The target is the ribosome-associated translation inhibitor RaiA from Vibrio.

Target sequence: MKVNMTGKNIELTSAIRAHIESKFKKLEKWQVDIISCQATISEEPNKQKKIEAVISVPKGQLIASASQEDLYAAINEVEQKLERQLNKLRHKPSARRAEKPELEPVE

Starting nanobody, numbered sequentially along the chain: QVQLQESGGGLVAAGGSLRLSCAASGNVSSILRSGWYRQAPGKERELVASIATGGGTAYADSVKGRFTISRDNAKNTVYLAMASLKPEDTAVYYCAASDSYIVYGGGLDEDDYDYWGQGTQVTVSS

Predicted starting complex, target first:
């Protein structure tokens, strides 16, 4: 899977790019047509590294973000969040005005 | 982990105004979407307003033109400015936030919020 990457205040080395592509390749198993992947990687105050990902699919977009001191950990976290979102997308009714499932607070 | 704390609730006369605040702490830089929900006695919890970090907003029809959601990034705080309050606005108001969301079917249809506040009571008297 090709991931379009942008760095803000951070150099995207070939090792970083390879890790993102390897992790995001796991998203292909969810059998959802992925039109494009965008990842924005930035360094933030207090040594935090942030990654924001936008996944385009035929009926919408999945957006997820993670921030950690270890960039590789943030990449792993955002990939896991996108997997949860892909799983939810697979269980949604087909395209119509559909109301969202009711919120269920953690408890 | 993200913690949310609401404030600004209380008793107000019909036609009056309140501003609710939701202060976020913890790993706040990952928050992509925030929202306000409310639950009146005997009713289901409903979305009132939401805001994404890109600036998009959504409002329930019952509050359009009277309520405004906004965000102060410097304070990591989301506000709900409520004007022209009516007795039917009486409810517990909950702040919610998420570090992910889905845009589906042309709108911000994904209400899968991961973090919730404890709620603040708003009571509008006749």
């Amino acid at each position: 899977m090709k991931v379009n990457m942008t760095g803000k205040n951070i150099e995207l080395t070939s090792a970083i790019r390879a890790h993102i592509e390897s992790k995001f390749k796991k998203l292909e198993k969810w059998q959802v047509d992925i039109i494009s992947c965008q990842a924005t990687i930035s360094e933030e105050p207090n040594k935090q590294k942030k990654i924001e990902a936008v996944i385009s699919v035929p009926k919408g977009q999945l957006i997820a973000s993670a921030s950690q001191e270890d960039l590789y950990a943030a990449i792993n976290e955002v990939e896991q969040k996108l997997e949860r979102q892909l799983n939810k997308l697979r269980h949604k009714p087909s395209a119509r005005r559909a109301e969202k499932p009711e919120l269920e607070p953690v408890e | 982990q993200v913690q949310l704390q609401e404030s600004g609730g209380g008793l107000v006369a019909a036609g009056g105004s309140l501003r609710l605040s939701c202060a976020a702490s913890g790993n706040v830089s990952s928050i992509l979407r925030s929202g306000w929900y409310r639950q009146a006695p005997g009713k289901e919890r409903e979305l009132v307003a939401s805001i994404a970090t890109g600036g998009g907003t959504a409002y329930a029809d019952s509050v359009k033109g009277r309520f405004t959601i906004s965000r102060d990034n410097a304070k990591n705080t989301v506000y709900l400015a409520m004007a022209s309050l009516k007795p039917e606005d009486t409810a517990v108001y909950y702040c919610a936030a998420s570090d992910s969301y889905i845009v589906y079917g042309g709108g911000l249809d994904e209400d899968d919020y991961d973090y919730w506040g404890q709620g603040t009571q708003v009571t509008v008297s006749s």

The structures and binding effects described here may be plausible, but all are computed predictions and none has been measured.

Q: What happens when the starting nanobody takes the mutations G56R/A58N/I102L?

A: The modelled interaction gets stronger, and this becomes the running best. Binder positions 56 and 58, in CDR2, make no steady contact with the target before or after. In CDR3, I102 lies against the target's L62 and Q85, whereas L102 keeps only L62. Leucine may fit that hydrophobic neighbour better, but the contacts do not explain the gain, and no single mutation can be credited.

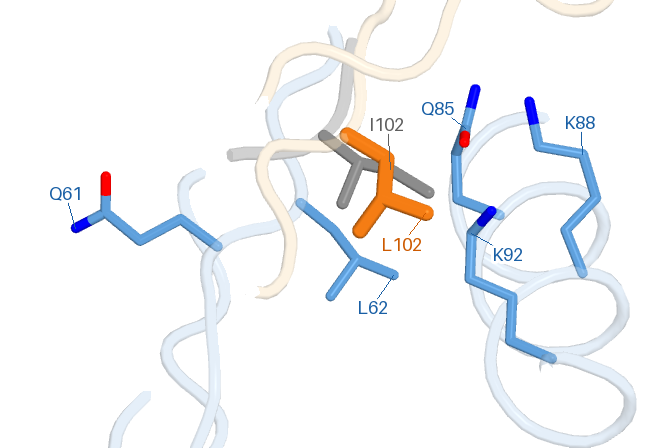
I102L, with the old side chain in gray, the new one in orange and target residues, including L62, Q85 and K88, in blue. These views use one predicted model apiece and draw its polar contacts as dashes; the text goes by what most predictions agree on, which may be fewer bonds.

Q: How does the running best respond to S29P/Y101R?

A: The result is far inferior by the score and is discarded. The binder can no longer be placed on the target with confidence. Its S29, in CDR1, had hydrogen-bonded to the target's E44 and, through its backbone, to K50. Its Y101, in CDR3, had paired backbones with the target's I63 and rested on that side chain. Proline lacks a backbone NH and arginine brings charge to a hydrophobic contact, so either could be responsible.

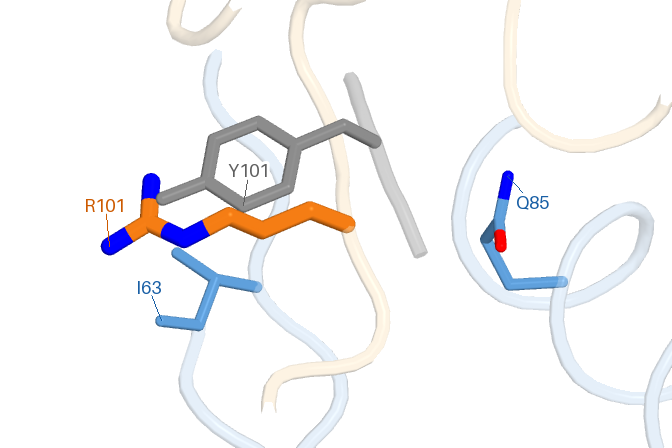
Y101R beside the target's I63 and Q85.

Q: What does D111W do in CDR3?

A: It weakens the modelled interaction and is dropped. The binder's D111 only grazes the target's K88, while tryptophan finds no steady contact and the pose shifts. A large aromatic ring probably has nowhere useful to settle beside this lysine.

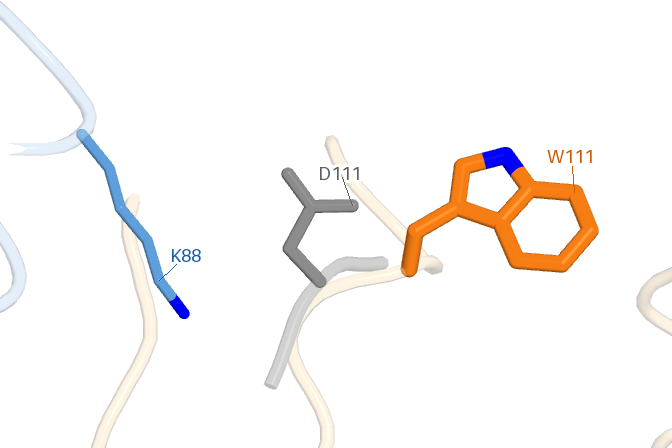
D111W near the target's K88.

Q: How does CDR3 fare with V103L/G105F/D109N?

A: The modelled interaction gets much weaker, so the running best stays. Binder residue 103 keeps its backbone hydrogen bond with the target's Q61 and now also touches the target's own L103. However, F105 merely brushes the target's K59 and P101, where glycine had made a backbone bond with K59. Neutral N109 gives up the aspartate's salt bridges to the target's K88 and K92. The binder shifts, and its S29 loses the target's E44. The lost backbone bond and lost charge are both plausible causes.

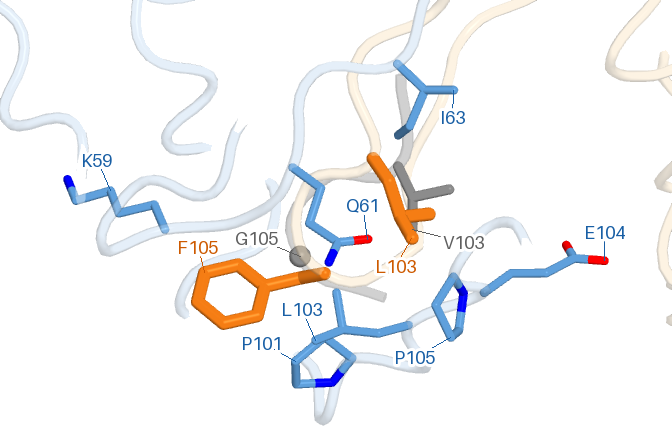
V103L and G105F with target residues including K59, Q61, P101 and L103.

Q: What is the effect of V103I alone?

A: The modelled interaction is essentially unchanged, and valine stays. Either binder residue makes the same backbone hydrogen bond with Q61 on the target's strand. This position appears to contribute through its main chain, leaving little for an extra methyl group to do.

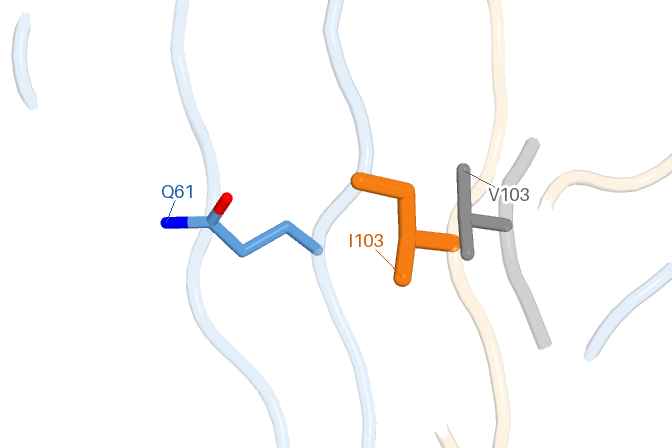
V103I next to the target's Q61.

Q: Where does L32F, in CDR1, lead?

A: To a design far inferior by the score, which is rejected. The binder's L32 sits against the target's strand at I63, A64 and S65, and with phenylalanine no reliable pose emerges. Both side chains are hydrophobic, so the likely problem is shape: the space seems to fit leucine but not a larger, rigid ring.

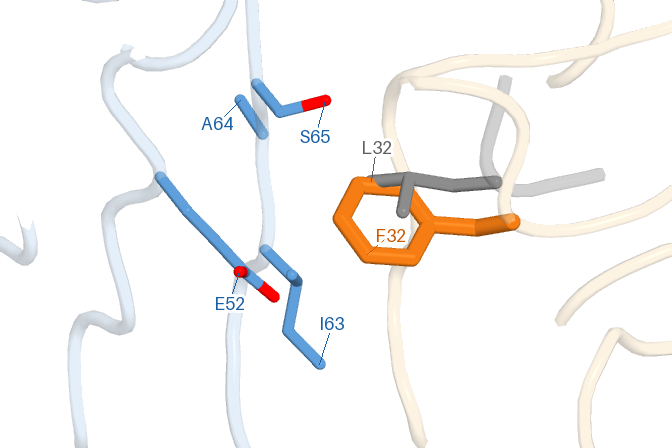
L32F with the target's E52, I63, A64 and S65.

Q: What comes of S30N/D114E?

A: The modelled interaction holds about level, and neither mutation is kept. In CDR1, N30 retains the serine's packing on the target's S65 and A66 and adds hydrogen bonds to S65 and S67. Meanwhile the binder's N27 loses its bond to the backbone of the target's S67, which may cancel the benefit. In CDR3, E114 preserves the aspartate's salt bridge with the target's R84.

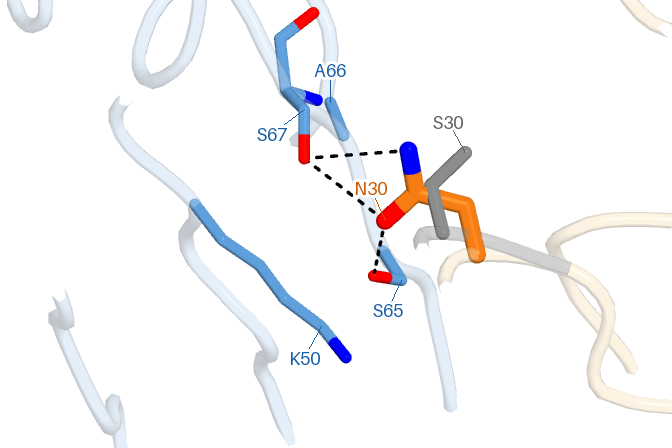
S30N with the target's K50, S65, A66 and S67.

Q: And S30T?

A: This design is superior by the score and becomes the running best. The binder's T30 still lies on the target's S65 and A66 and extends its packing to S67. Threonine keeps a hydroxyl while adding a methyl group, which plausibly fills a little more space against the strand. Given the asparagine result, close fit seems more useful here than extra hydrogen bonds.

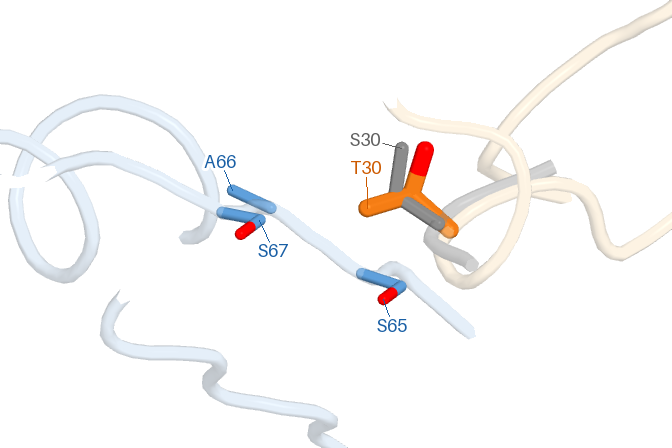
S30T against the target's S65, A66 and S67.

Q: How does the design take G106I in CDR3?

A: The modelled interaction becomes much weaker, and glycine is retained. Neither residue at binder position 106 contacts the target steadily, yet the pose moves and the binder's D109 loses its salt bridge with the target's K88. The effect looks indirect. Isoleucine branches right beside the backbone and may restrict a shape that the loop needs.

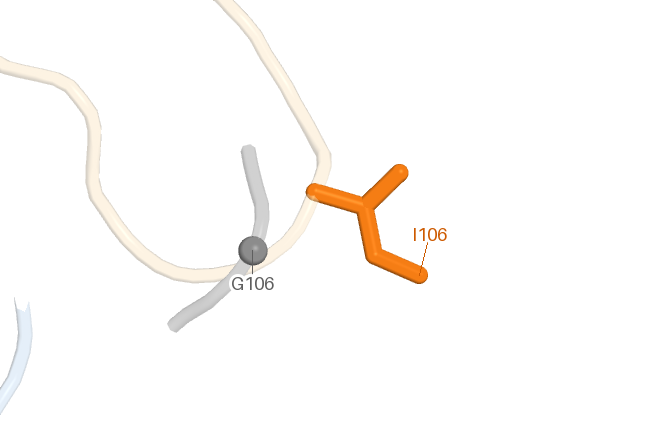
G106I, with no target residue close enough to be drawn.

Q: What follows from L102I/D114T?

A: The pair is far inferior by the score and is set aside. Binder residue 102 leaves the target's L62 for Q85, and T114 cannot replace the aspartate's salt bridge with the target's R84. The binder moves, also breaking the link from its D109 to the target's K88. Lost hydrophobic packing and lost charge pairing could each contribute.

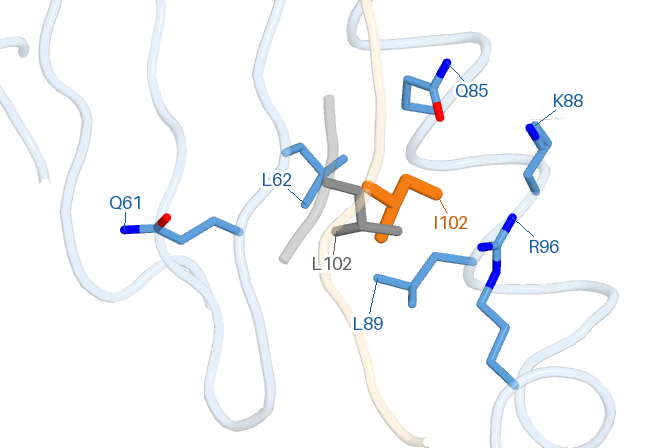
L102I among target residues including L62, Q85, K88 and L89.

Q: What does D99L do in CDR3?

A: It makes the modelled interaction much weaker and is not adopted. The binder's D99 sits near the like charge of the target's E77 but forms a salt bridge with K81. Leucine removes both effects, while still touching K81 and pairing backbones with the target's S65.

The pose shifts. New contacts appear, including a salt bridge from the binder's R33 to the target's E104, but the binder's Y104 leaves the target's L89 and its G105 loses the backbone bond with K59. The attraction to K81 seems to matter more than any repulsion from E77.

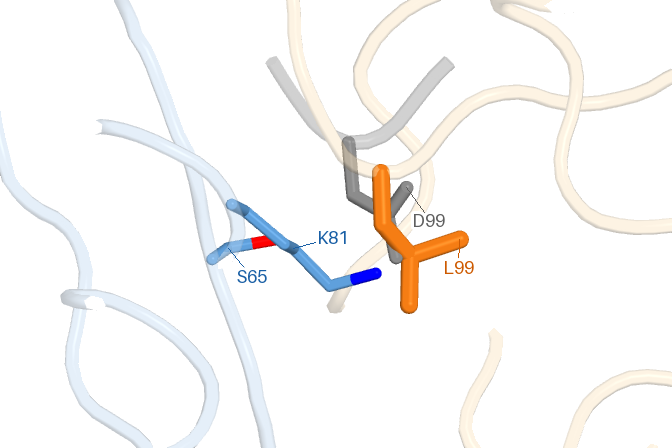
D99L with the target's S65 and K81.

Q: How does Y101H/L102I/D111E compare with the running best?

A: It is far inferior by the score, so none of it is carried forward. The binder's H101 keeps the backbone bond with the target's I63 but loses the side-chain packing. Its I102 touches the target's Q85 and L89 as well as L62, and its E111 settles against K88. Despite these additions, the pose shifts, the binder's G105 loses the target's K59, and its D109 loses K88 and K92. The cause is not isolated, although this is another setback involving a more polar residue at 101, and another involving isoleucine at 102.

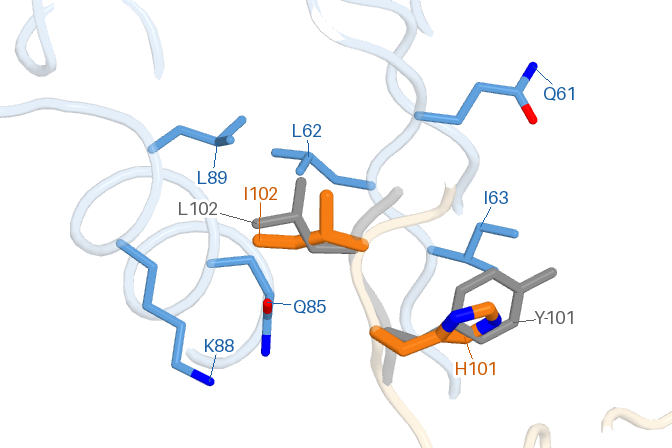
L102I and Y101H with target residues including L62, I63, Q85 and L89.

Q: What happens with S29E/G105E/G106Q?

A: The modelled interaction hardly changes, and the running best stands. The binder's E29 keeps its backbone bond to the target's K50 and trades the hydrogen bond to E44 for bonding and packing with S67. Its E105 keeps the backbone bond with the target's K59 and adds packing and a salt bridge there, with no net benefit for the design. Q106 makes no steady contact. Its tolerance in this combination suggests that the trouble with G106I lies in isoleucine's character and that glycine is not strictly required.

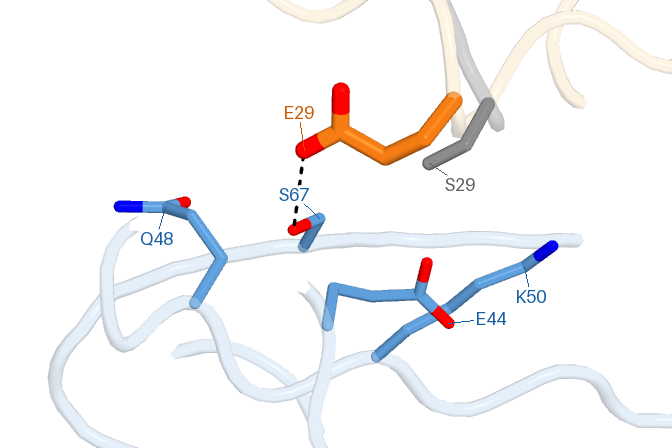
S29E with the target's E44, Q48, K50 and S67.

Q: What about Y101F/V103S/G105E?

A: It comes out about even by the score and is not kept. The binder's F101 bonds to and packs on the target's I63 just as tyrosine does, suggesting that the hydroxyl is dispensable. Its S103 preserves the backbone bond with the target's Q61. Its E105 stays paired with the target's K59, packs on it and hydrogen-bonds to S94. The binder's S100 and D112 also pick up the target's R84, but the additions bring no overall gain.

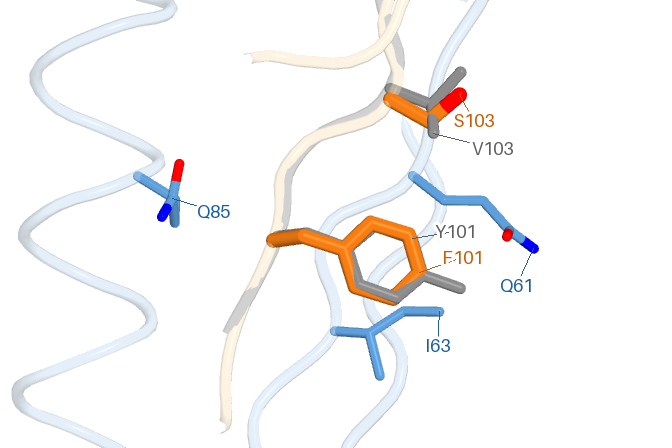
Y101F and V103S with the target's Q61, I63 and Q85.

Q: How does G107I affect the design?

A: The modelled interaction gets stronger, giving a new running best. Position 107, in the binder's CDR3, has no steady target contact with either residue. Nearby, the binder's Y101 backbone gains a hydrogen bond to the target's Q85, while its S100 gives up both a bond to Q85 and packing on A64. Isoleucine may favor a slightly different loop shape, though these contacts do not fully explain the improvement.

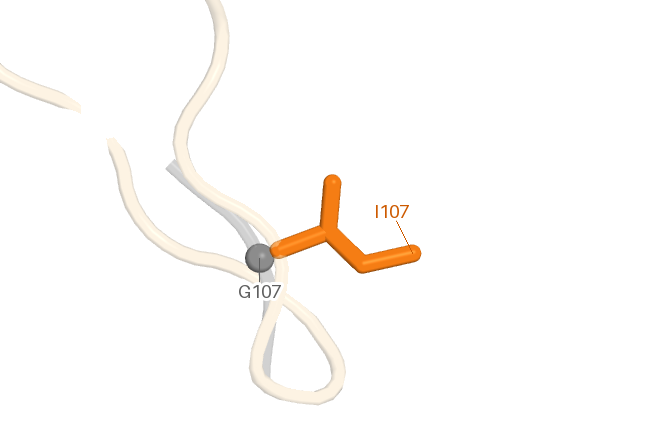
G107I, with the old binder laid onto the new pose and no target residue close enough to be drawn.

Q: What does D111E do on its own?

A: It leaves the modelled interaction much as it was, so aspartate stays. Both acids at this binder position make only glancing contact with the target's K88. The extra length gains nothing, and the neutral result suggests that the earlier loss with Y101H/L102I/D111E came from the other mutations.

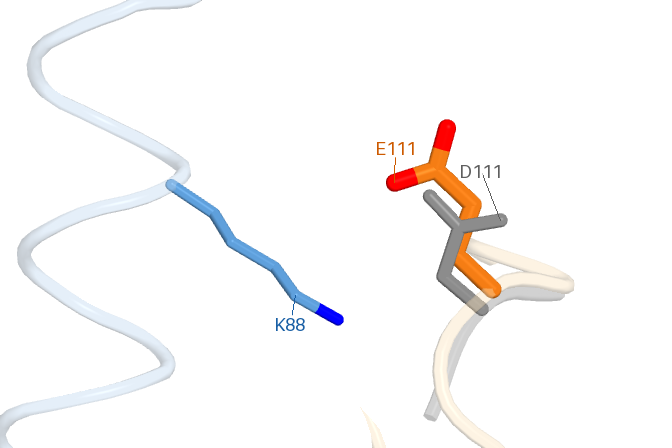
D111E near the target's K88.

Q: What is the result of G105D?

A: The design is neither superior nor inferior by the score, and glycine remains. The binder's D105 maintains the backbone bond with the target's K59 and forms no salt bridge. Together with the glutamate variants, this suggests that the backbone bond is what counts and that an acidic side chain is simply tolerated.

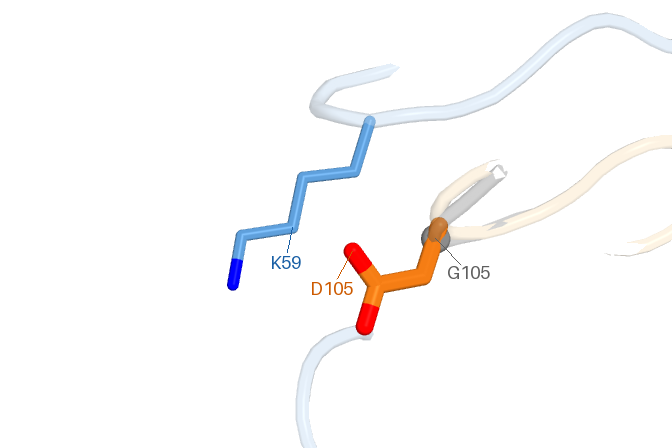
G105D beside the target's K59.

Q: How does Y101V/D111S turn out?

A: The modelled interaction gets stronger, and both mutations join the running best. The binder's V101 keeps the tyrosine's packing on the target's I63 and its backbone bonds to I63 and Q85, so an aromatic ring appears unnecessary. Valine also generally suits a strand-like backbone. The binder's S111 hydrogen-bonds to the target's K88, which aspartate had scarcely reached, and its Y104 gains packing on the target's A95. Neither mutation is tested alone, so the gain belongs to the pair.

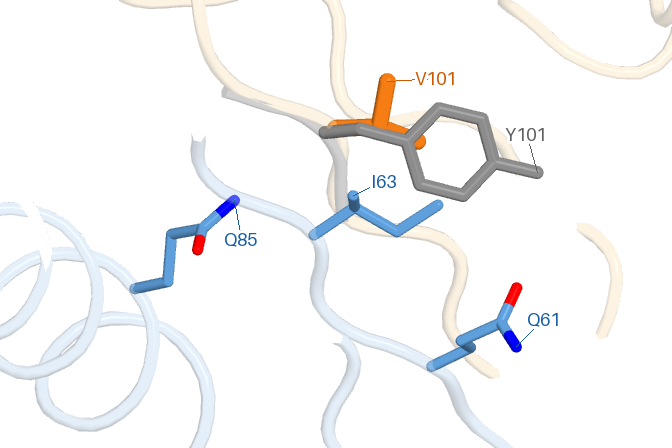
Y101V with the target's Q61, I63 and Q85.

That step gives the best design overall, carrying S30T/G56R/A58N/Y101V/I102L/G107I/D111S. It is far superior to the starting nanobody by the score, and its interface is predicted with confidence.

Final sequence: QVQLQESGGGLVAAGGSLRLSCAASGNVSTILRSGWYRQAPGKERELVASIATGGRTNYADSVKGRFTISRDNAKNTVYLAMASLKPEDTAVYYCAASDSVLVYGGILDESDYDYWGQGTQVTVSS

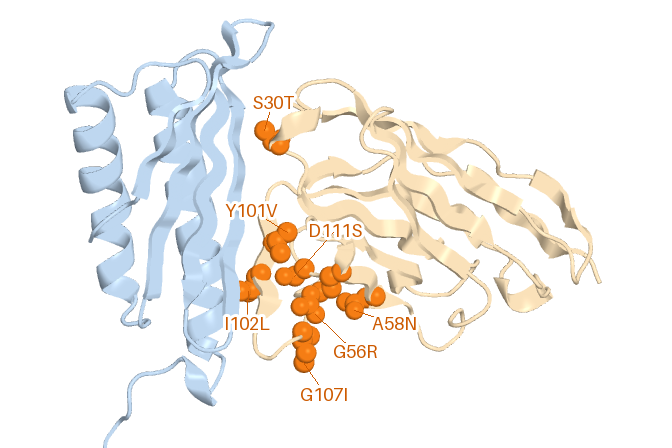
The whole final complex, with the target in pale blue, the binder in pale orange and the side chains that differ from the start as orange spheres.

For this target, the predictions favor a CDR3 that runs alongside the exposed strand, with binder positions 99, 101, 103 and 105 pairing backbones with the target's S65, I63, Q61 and K59. Side chains at 103 and 105 have some freedom as long as that pairing survives. Position 101 does well with a hydrophobic group, such as valine, against the target's I63. Leucine is favored at 102, where it finally packs on the target's L62, K88 and L89. The binder's Y104, never varied, lies against the target's K59, L89, K92 and A95.

In CDR1, the predictions favor a close fit on the same strand, with threonine at 30 and leucine at 32, while S29 bonds to the target's E44 and K50. The target's helix calls for acidic and small polar partners: the binder's D99 for K81, and its D109, D112 and S111 for K88. An acid at 114 also seems worth keeping. Isoleucine at 107 is favored, apparently indirectly.

The changes to avoid are large rings at binder positions 32 and 111, isoleucine at 106 and leucine in place of D99. Proline at 29, arginine or histidine at 101, isoleucine at 102, phenylalanine at 105 and loss of charge at 109 or 114 are also suspect, although each is introduced only alongside other mutations.